How does a binder grip a patch of mostly aliphatic side chains with charges of both signs scattered among them? That is the problem posed by this site on a YgjP-like metallopeptidase domain-containing protein from the Patescibacteria group. Its helices and loops offer leucine, isoleucine, valine and alanine to cover, alongside arginines and a glutamate that need either water or a polar partner.

Target sequence: MDSNPYAPQGLARFRHRAKHLVLSRLAHYNALYGFRWERVSIRDQRTRWGSCSSTGTLSFNWRIAVIPAELADYVIVHELCHLKHLDHSSDFWAMVERAIPHHRACRRALRQIDRLIASRV

The binder is a nanobody, and it starts as: DVQLQASGGGSVQAGGSLRLSCVASQNIIRISILGWYRQVPGSQRERVALIVGEYIKYAGSVEGRFTISRDNAKNSIYLQMNNLKPEDSAVYYCRALFSSDYWGQGTQVTVSS

Predicted complex (target, then binder):
């Protein structure tokens, strides 16, 4: 089935979907924040869901396209808020909470997804 | 508190089919890591199938024979089990994990040769 993102033939399609998803949801959430970013990049790094560089590049793992939408939104808002705060201070989390009140639950769920996907069945 | 109600187990001859259902008491299926697990007495519970978002994974021993699915509108998870074998006999548990870890009560599947 073409629905398996870890099958070789599916990866390119999910990268494209991830880019579309991220650009759409960034625009949506940025109505609240009014930030500017320089660039959006889709990556295949298993160690993280997203990142924000000091130069304004927002990077996202392609898997963001296949996890539940609420978790994808959390990752997107998390990196968007790093445009203002590069640390994880109370001010940073207060900013994330404006859009994602249940962000702690989202973080926990993403960690469990990493563990379950990485483990052998 | 969220309750998961598993059903659909029973006795069947080898080669037969069963469909398991699991209904959640709250609307959590869309956002959760969902799975079916099974346990034979004296063994650890093993993962049979996993679904989260669009990602689906099966244990090698059931791939091609079992299908996990969900219906978000009905808060339900399903496991279609085809070409059943005696080694598939076990108690089957559904699981929903998000911030909390919820398990169904189990439903017995018995496959006779």
């Amino acid at each position: 089935m073409d629905s398996n993102p870890y099958a070789p033939q599916g990866l390119a399609r999910f990268r494209h979907r991830a880019k579309h998803l991220v650009l759409s949801r960034l625009a949506h959430y940025n109505a609240l924040y009014g930030f500017r970013w320089e660039r959006v990049s889709i990556r295949d790094q298993r160690t993280r869901w997203g990142s924000c560089s000091s130069t304004g590049t927002l990077s996202f793992n392609w898997r963001i396209a296949v996890i539940p939408a609420e978790l994808a939104d959390y990752v997107i808002v998390h990196e968007l808020c790093h445009l203002k705060h590069l640390d994880h201070s109370s001010d940073f989390w207060a900013m994330v909470e404006r859009a994602i009140p249940h962000h702690r639950a989202c973080r926990r769920a993403l960690r469990q997804i990493d563990r379950l996907i990485a483990s052998r069945v | 508190d969220v309750q998961l109600q598993a059903s659909g187990g029973g006795s069947v001859q080898a080669g037969g089919s069963l469909r398991l259902s699991c209904v959640a008491s709250q609307n959590i299926i869309r956002i959760s890591i969902l799975g079916w697990y099974r346990q034979v007495p004296g063994s650890q519970r093993e993962r049979v199938a996993l679904i989260v978002g669009e990602y689906i994974k099966y244990a090698g021993s059931v791939e091609g024979r079992f299908t996990i699915s969900r219906d978000n509108a009905k808060n339900s998870i399903y496991l279609q089990m085809n070409n059943l074998k005696p080694e598939d006999s076990a108690v089957y548990y559904c699981r929903a994990l998000f911030s909390s870890d919820y398990w169904g009560q189990g439903t017995q599947v018995t496959v006779s040769s």

Both chains are numbered sequentially, so nanobody positions follow no antibody numbering scheme. Every structure and every effect on binding here comes from computation, with nothing measured. A script chooses the mutations, and each variant is compared with the parent sequence, meaning the best design up to that point.

What happens with R to D at position 95, a framework residue of the binder with no steady target contact?

Prediction: The calculation strongly disfavors it and finds no reliable binding pose. Direct contacts do not explain this, though reversing a charge at the base of CDR3 may disturb that loop.

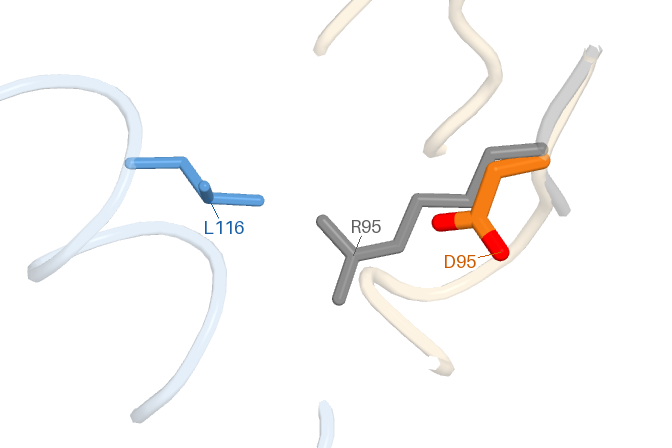
R to D at position 95 is overlaid on the parent's pose, with the old side chain gray, the new one orange and target L116 blue. Throughout, dashed lines are the polar contacts of just the one model drawn; the text counts only contacts that most of the models share.

How about Y to I at position 55, where the CDR2 tyrosine rests against target P5, Y6 and I117?

Prediction: This variant is favored and becomes the parent sequence. Isoleucine keeps target I117 and trades P5 and Y6 for V66, while binder K57 gains a hydrogen bond to the backbone of target L116. A compact aliphatic side chain probably lets the loop settle better against this aliphatic surface.

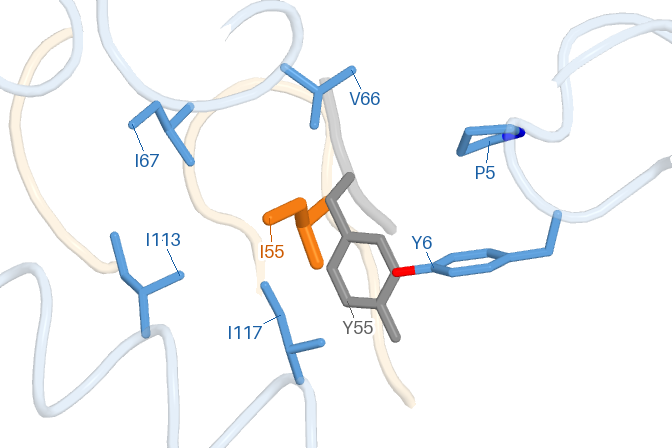
Y to I at position 55 is shown with target P5, Y6, V66 and I117.

What comes of combining I to Y at position 55, Y to P at position 58 and F to Y at position 98? Binder I55 meets target V66 and I117, binder Y58 grazes target V121, and binder F98 sits against target L71, H102, A105 and A109.

Prediction: The combination is heavily disfavored, and no dependable complex emerges. Any of the three could contribute: one undoes the previous gain, proline may distort a strand, and the added hydroxyl at position 98 faces mostly nonpolar neighbors.

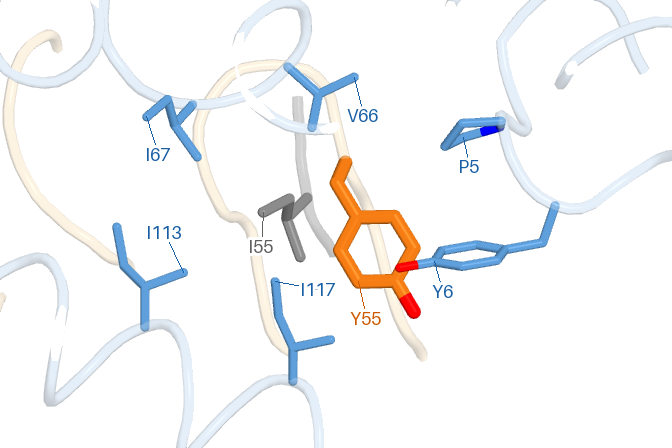
I to Y at position 55 appears among target P5, Y6, V66 and I117.

What about I to V at position 31 with E to S at position 54? Binder I31 leans on target E70. Binder E54 forms a salt bridge with target R17 and holds target V66 through packing and a backbone hydrogen bond.

Prediction: The calculation disfavors the pair by a wide margin. The contacts with target E70 and V66 survive, but the salt bridge is gone. That loss is the likeliest cause, although the mutations are not tested separately.

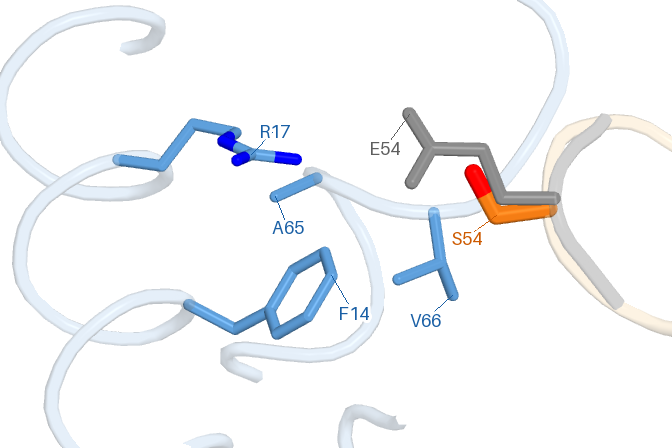
E to S at position 54 is drawn with target F14, R17, A65 and V66.

How does a variant fare with I to N at position 31, I to M at position 55 and Y to V at position 58? In the parent, the first touches target E70, the second V66 and I117, and the third just reaches V121.

Prediction: It is disfavored. Positions 55 and 58 keep their partners, but binder N31 only skims the target, and binder R30 loses its salt bridge to target E70. A loosened CDR1 is a plausible explanation.

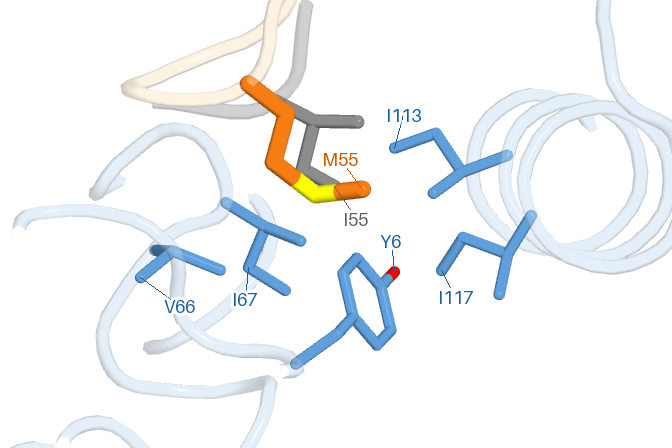
I to M at position 55 is seen beside target V66, I113 and I117.

In CDR3, what follows from L to K at position 97 and S to D at position 99? The leucine lies against target Q112, and the serine lightly brushes target A105 and R108.

Prediction: The calculation favors this pair, and both mutations carry forward. Lysine retains target Q112, while aspartate packs against target A105 and forms a salt bridge with R108. The new charge pair probably helps, though its share cannot be separated from the lysine's.

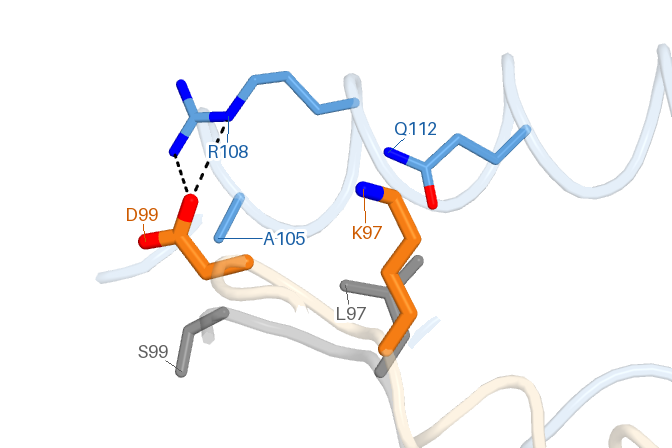
S to D at position 99 and L to K at position 97 are shown with target A105, R108 and Q112.

What does Y to H at position 58 do, given the tyrosine's glancing contact with target V121?

Prediction: The calculation is indifferent, so tyrosine stays. Histidine only grazes target R120 and V121, which suggests that this side chain lies at the margin of the interface.

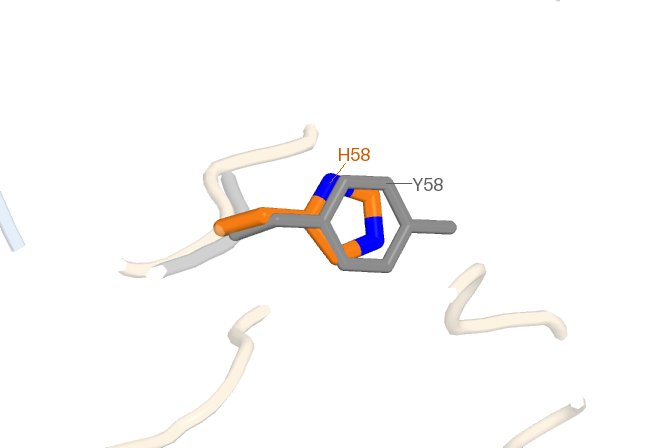
Y to H at position 58 is shown with no target residue near enough to draw.

What if G to Y at position 53 comes with D to P at position 99? The glycine skims target V66, I67 and P68, and the aspartate touches target A105 and pairs with R108.

Prediction: This variant is sharply disfavored, with no trustworthy pose. A large ring may not fit where glycine sits, and proline removes the charge that pairs with target R108. Either could be responsible.

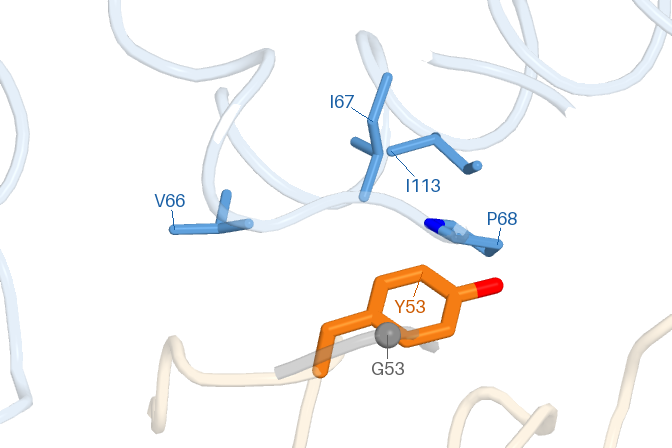
G to Y at position 53 appears with target V66, I67, P68 and I113.

How does L to H at position 50 play out, where the CDR2 leucine contacts target L116?

Prediction: It is neither favored nor disfavored, and the parent stands. Histidine keeps target L116 and adds V121, but the cost of placing a polar ring among nonpolar groups may cancel the extra contact.

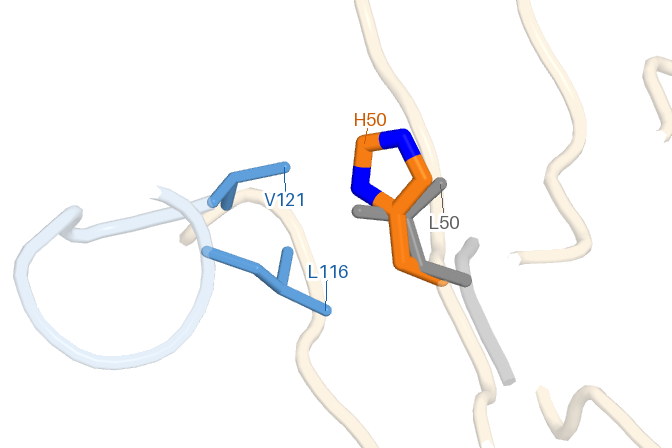
L to H at position 50 is drawn beside target L116 and V121.

What is the effect of V to L at position 52 plus A to D at position 59? The valine nestles against target P68 and I113, while the alanine is just within reach of target V121.

Prediction: The calculation strongly disfavors the variant and cannot place it with confidence. Leucine may crowd its neighbors, or aspartate may be poorly suited to the target's terminal valine.

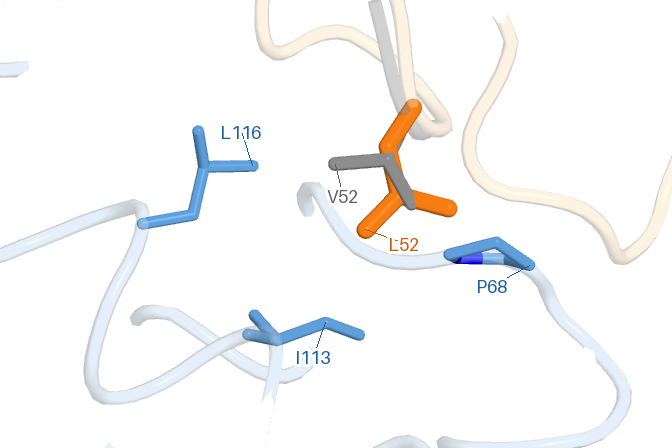
V to L at position 52 is shown among target P68, I113 and L116.

What about L to W at position 50, again replacing the leucine that lies on target L116?

Prediction: Tryptophan is favored and joins the parent sequence. It spans target L116 and I117, and binder A59 now packs against target V121. In exchange, binder I55 leaves target I117, and binder K57 loses its hydrogen bond to target L116 and its packing on V121. The broad, largely nonpolar ring seems to cover this patch well enough to outweigh those losses.

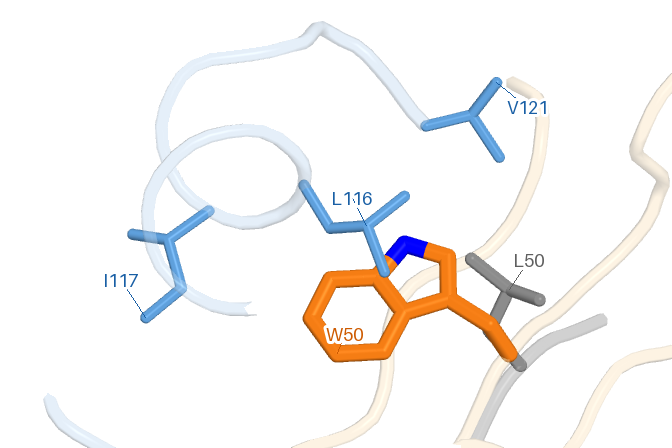
L to W at position 50 is seen with target L116, I117 and V121.

What results from R to S at position 30, K to Y at position 97 and S to G at position 100? The arginine has a salt bridge to target E70, the lysine rests on target Q112, and binder S100 has no regular partner.

Prediction: The calculation favors the trio, and all three are kept. Binder Y97 covers target A109 as well as Q112, and binder I33 gains target A109 while giving up L116. The salt bridge disappears, binder K57 stops packing on target I117, and binder G100 has no steady contact. Better coverage of the helix may drive the gain, but no mutation is isolated.

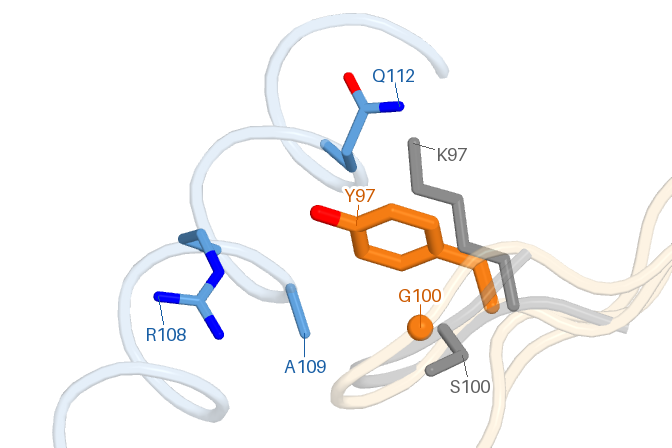
K to Y at position 97 and S to G at position 100 appear with target R108, A109 and Q112.

How does the design respond to V to S at position 52, where valine touches target P68 and I113?

Prediction: The result is about even, and valine remains. Serine holds target I113 but not P68, while binder I33 regains target L116, perhaps compensating.

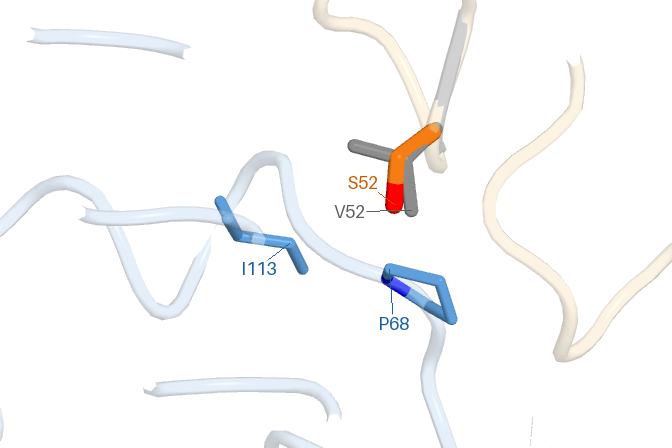
V to S at position 52 is drawn with target P68 and I113.

What happens with W to F at position 50, V to L at position 52 and G to T at position 53? In this parent the tryptophan covers target L116, I117 and V121, the valine meets P68 and I113, and the glycine skims V66 through P68.

Prediction: The set is heavily disfavored and yields no convincing pose. Added bulk at positions 52 and 53 may push CDR2 away, and the smaller ring at position 50 may cover less of the target.

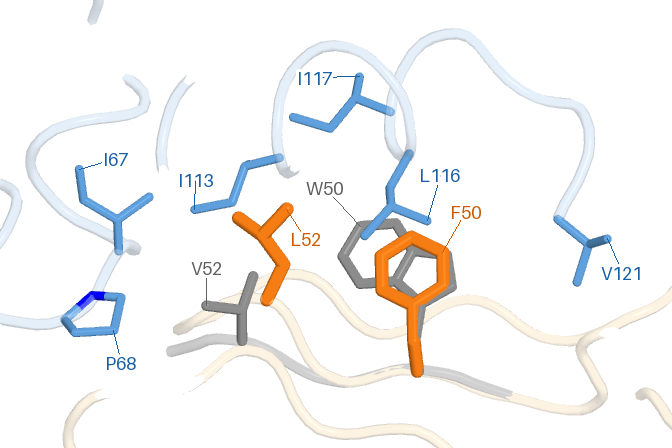
V to L at position 52 and W to F at position 50 are overlaid on the parent's pose, near target P68, I113, L116 and V121.

What does S to F at position 30 bring, where serine makes only faint contact with target P68 and E70?

Prediction: The calculation has no clear preference, so serine is retained. The ring lies against target E70, but a charged partner presumably offers little reward for nonpolar packing.

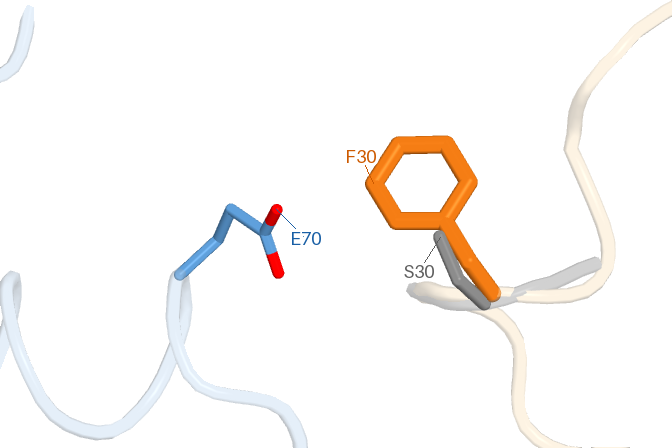
S to F at position 30 is shown next to target E70.

And G to E at position 53 alone, replacing the glycine that brushes target V66, I67 and P68?

Prediction: This mutation is strongly disfavored. Glutamate packs against all three, yet binder R47 loses its hydrogen bond to the backbone of target V121, and binder A59 loses its packing there. Making room for a side chain probably shifts the binder, which fits the results for the variants carrying tyrosine or threonine here.

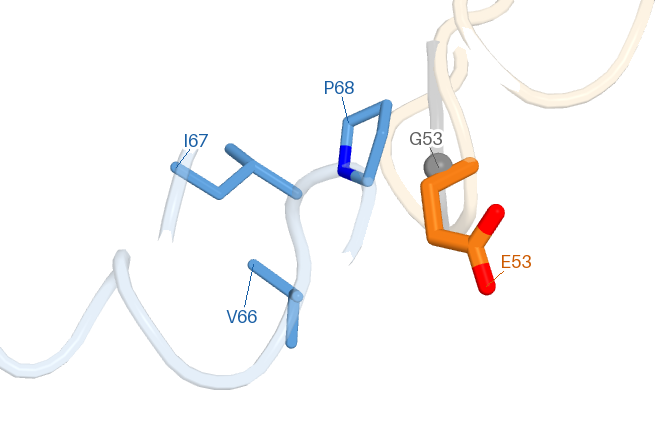
G to E at position 53 appears beside target V66, I67 and P68.

What comes of Y to F at position 97, where tyrosine lies across target A109 and Q112?

Prediction: It is essentially a tie, and tyrosine stays. Phenylalanine makes the same contacts, suggesting that the ring does the packing and the hydroxyl adds little.

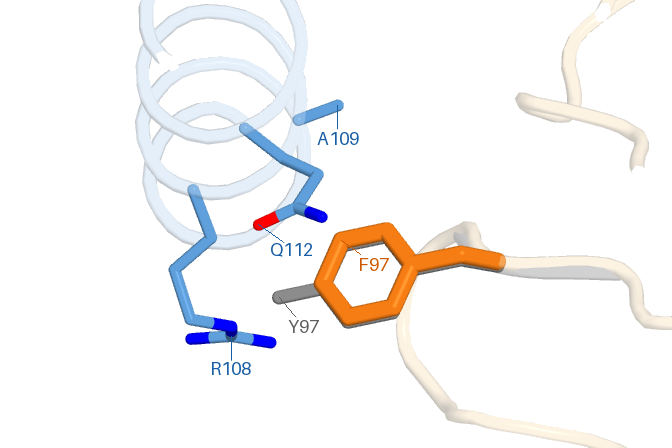
Y to F at position 97 is seen with target R108, A109 and Q112.

How do S to D at position 30 and R to G at position 95 fare together? The serine grazes target P68 and E70, and the arginine now just reaches target Q112.

Prediction: The calculation disfavors them. Aspartate puts a negative charge near target E70, glycine makes no steady contact, and binder I33 loses target A109. Repulsion is plausible, but so is a cost of removing binder R95, since its earlier replacement is also disfavored.

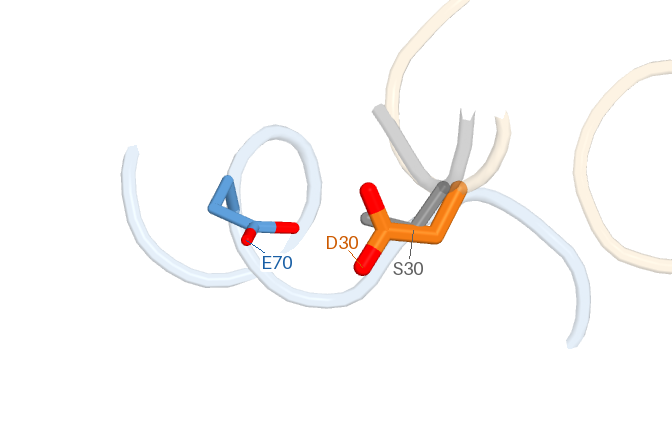
S to D at position 30 is drawn with target E70.

What about E to D at position 54, A to D at position 59 and F to M at position 98? The glutamate engages target R17 and V66, the alanine touches V121, and the phenylalanine sits among L71, A105, C106 and A109.

Prediction: This variant is disfavored by a large margin. Both aspartates preserve their positions' contacts, but methionine only brushes target E70, L71 and A109. Binder I31 loses target E70, and binder I33 swaps target A109 for L116. Losing the aromatic anchor is a likely cause, though aspartate at position 59 also appears in another strongly disfavored variant.

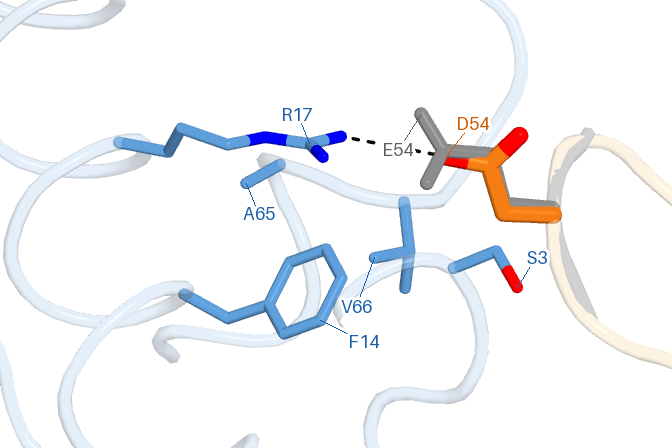
E to D at position 54 is shown with target F14, R17, A65 and V66.

The best design overall is therefore the parent carrying S30, W50, I55, Y97, D99 and G100. The calculation favors it far above the starting nanobody and predicts its interface with confidence.

Its sequence is: DVQLQASGGGSVQAGGSLRLSCVASQNIISISILGWYRQVPGSQRERVAWIVGEIIKYAGSVEGRFTISRDNAKNSIYLQMNNLKPEDSAVYYCRAYFDGDYWGQGTQVTVSS

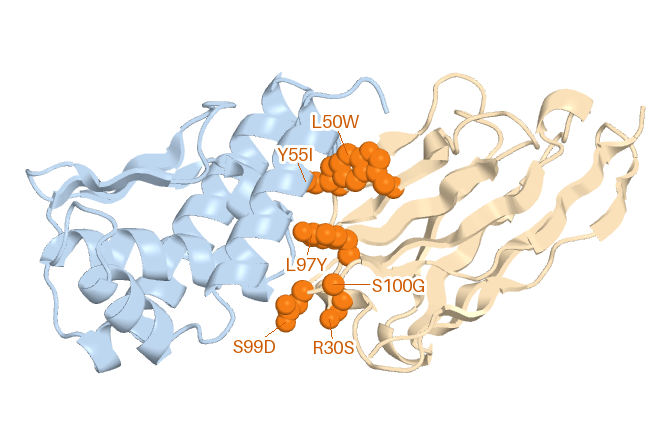
The whole final complex shows the target in pale blue and the binder in pale orange, with side chains that differ from the start as orange spheres.

For this target, the predictions favor broad nonpolar coverage supported by matched charges. Binder W50 covers target L116, I117 and V121, and binder I55 rests on target V66. Binder I33, F98 and an aromatic ring at position 97 line the helix around target A109. Acidic side chains at binder positions 54 and 99 pair with target R17 and R108, while binder R47 and K57 hydrogen-bond to the target's tail.

The predictions also favor keeping glycine at binder position 53, a small residue such as valine or serine at 52, and arginine at 95. Position 30 accepts serine or phenylalanine, and position 58 tyrosine or histidine. The clearest things to avoid are glutamate at 53 and aspartate at 95. On the less certain evidence of combined mutations, the calculation also disfavors other side chains at 53, leucine at 52, aspartate at 30 or 59, proline at 58 or 99, and the loss of binder F98 or of the negative charge at 54.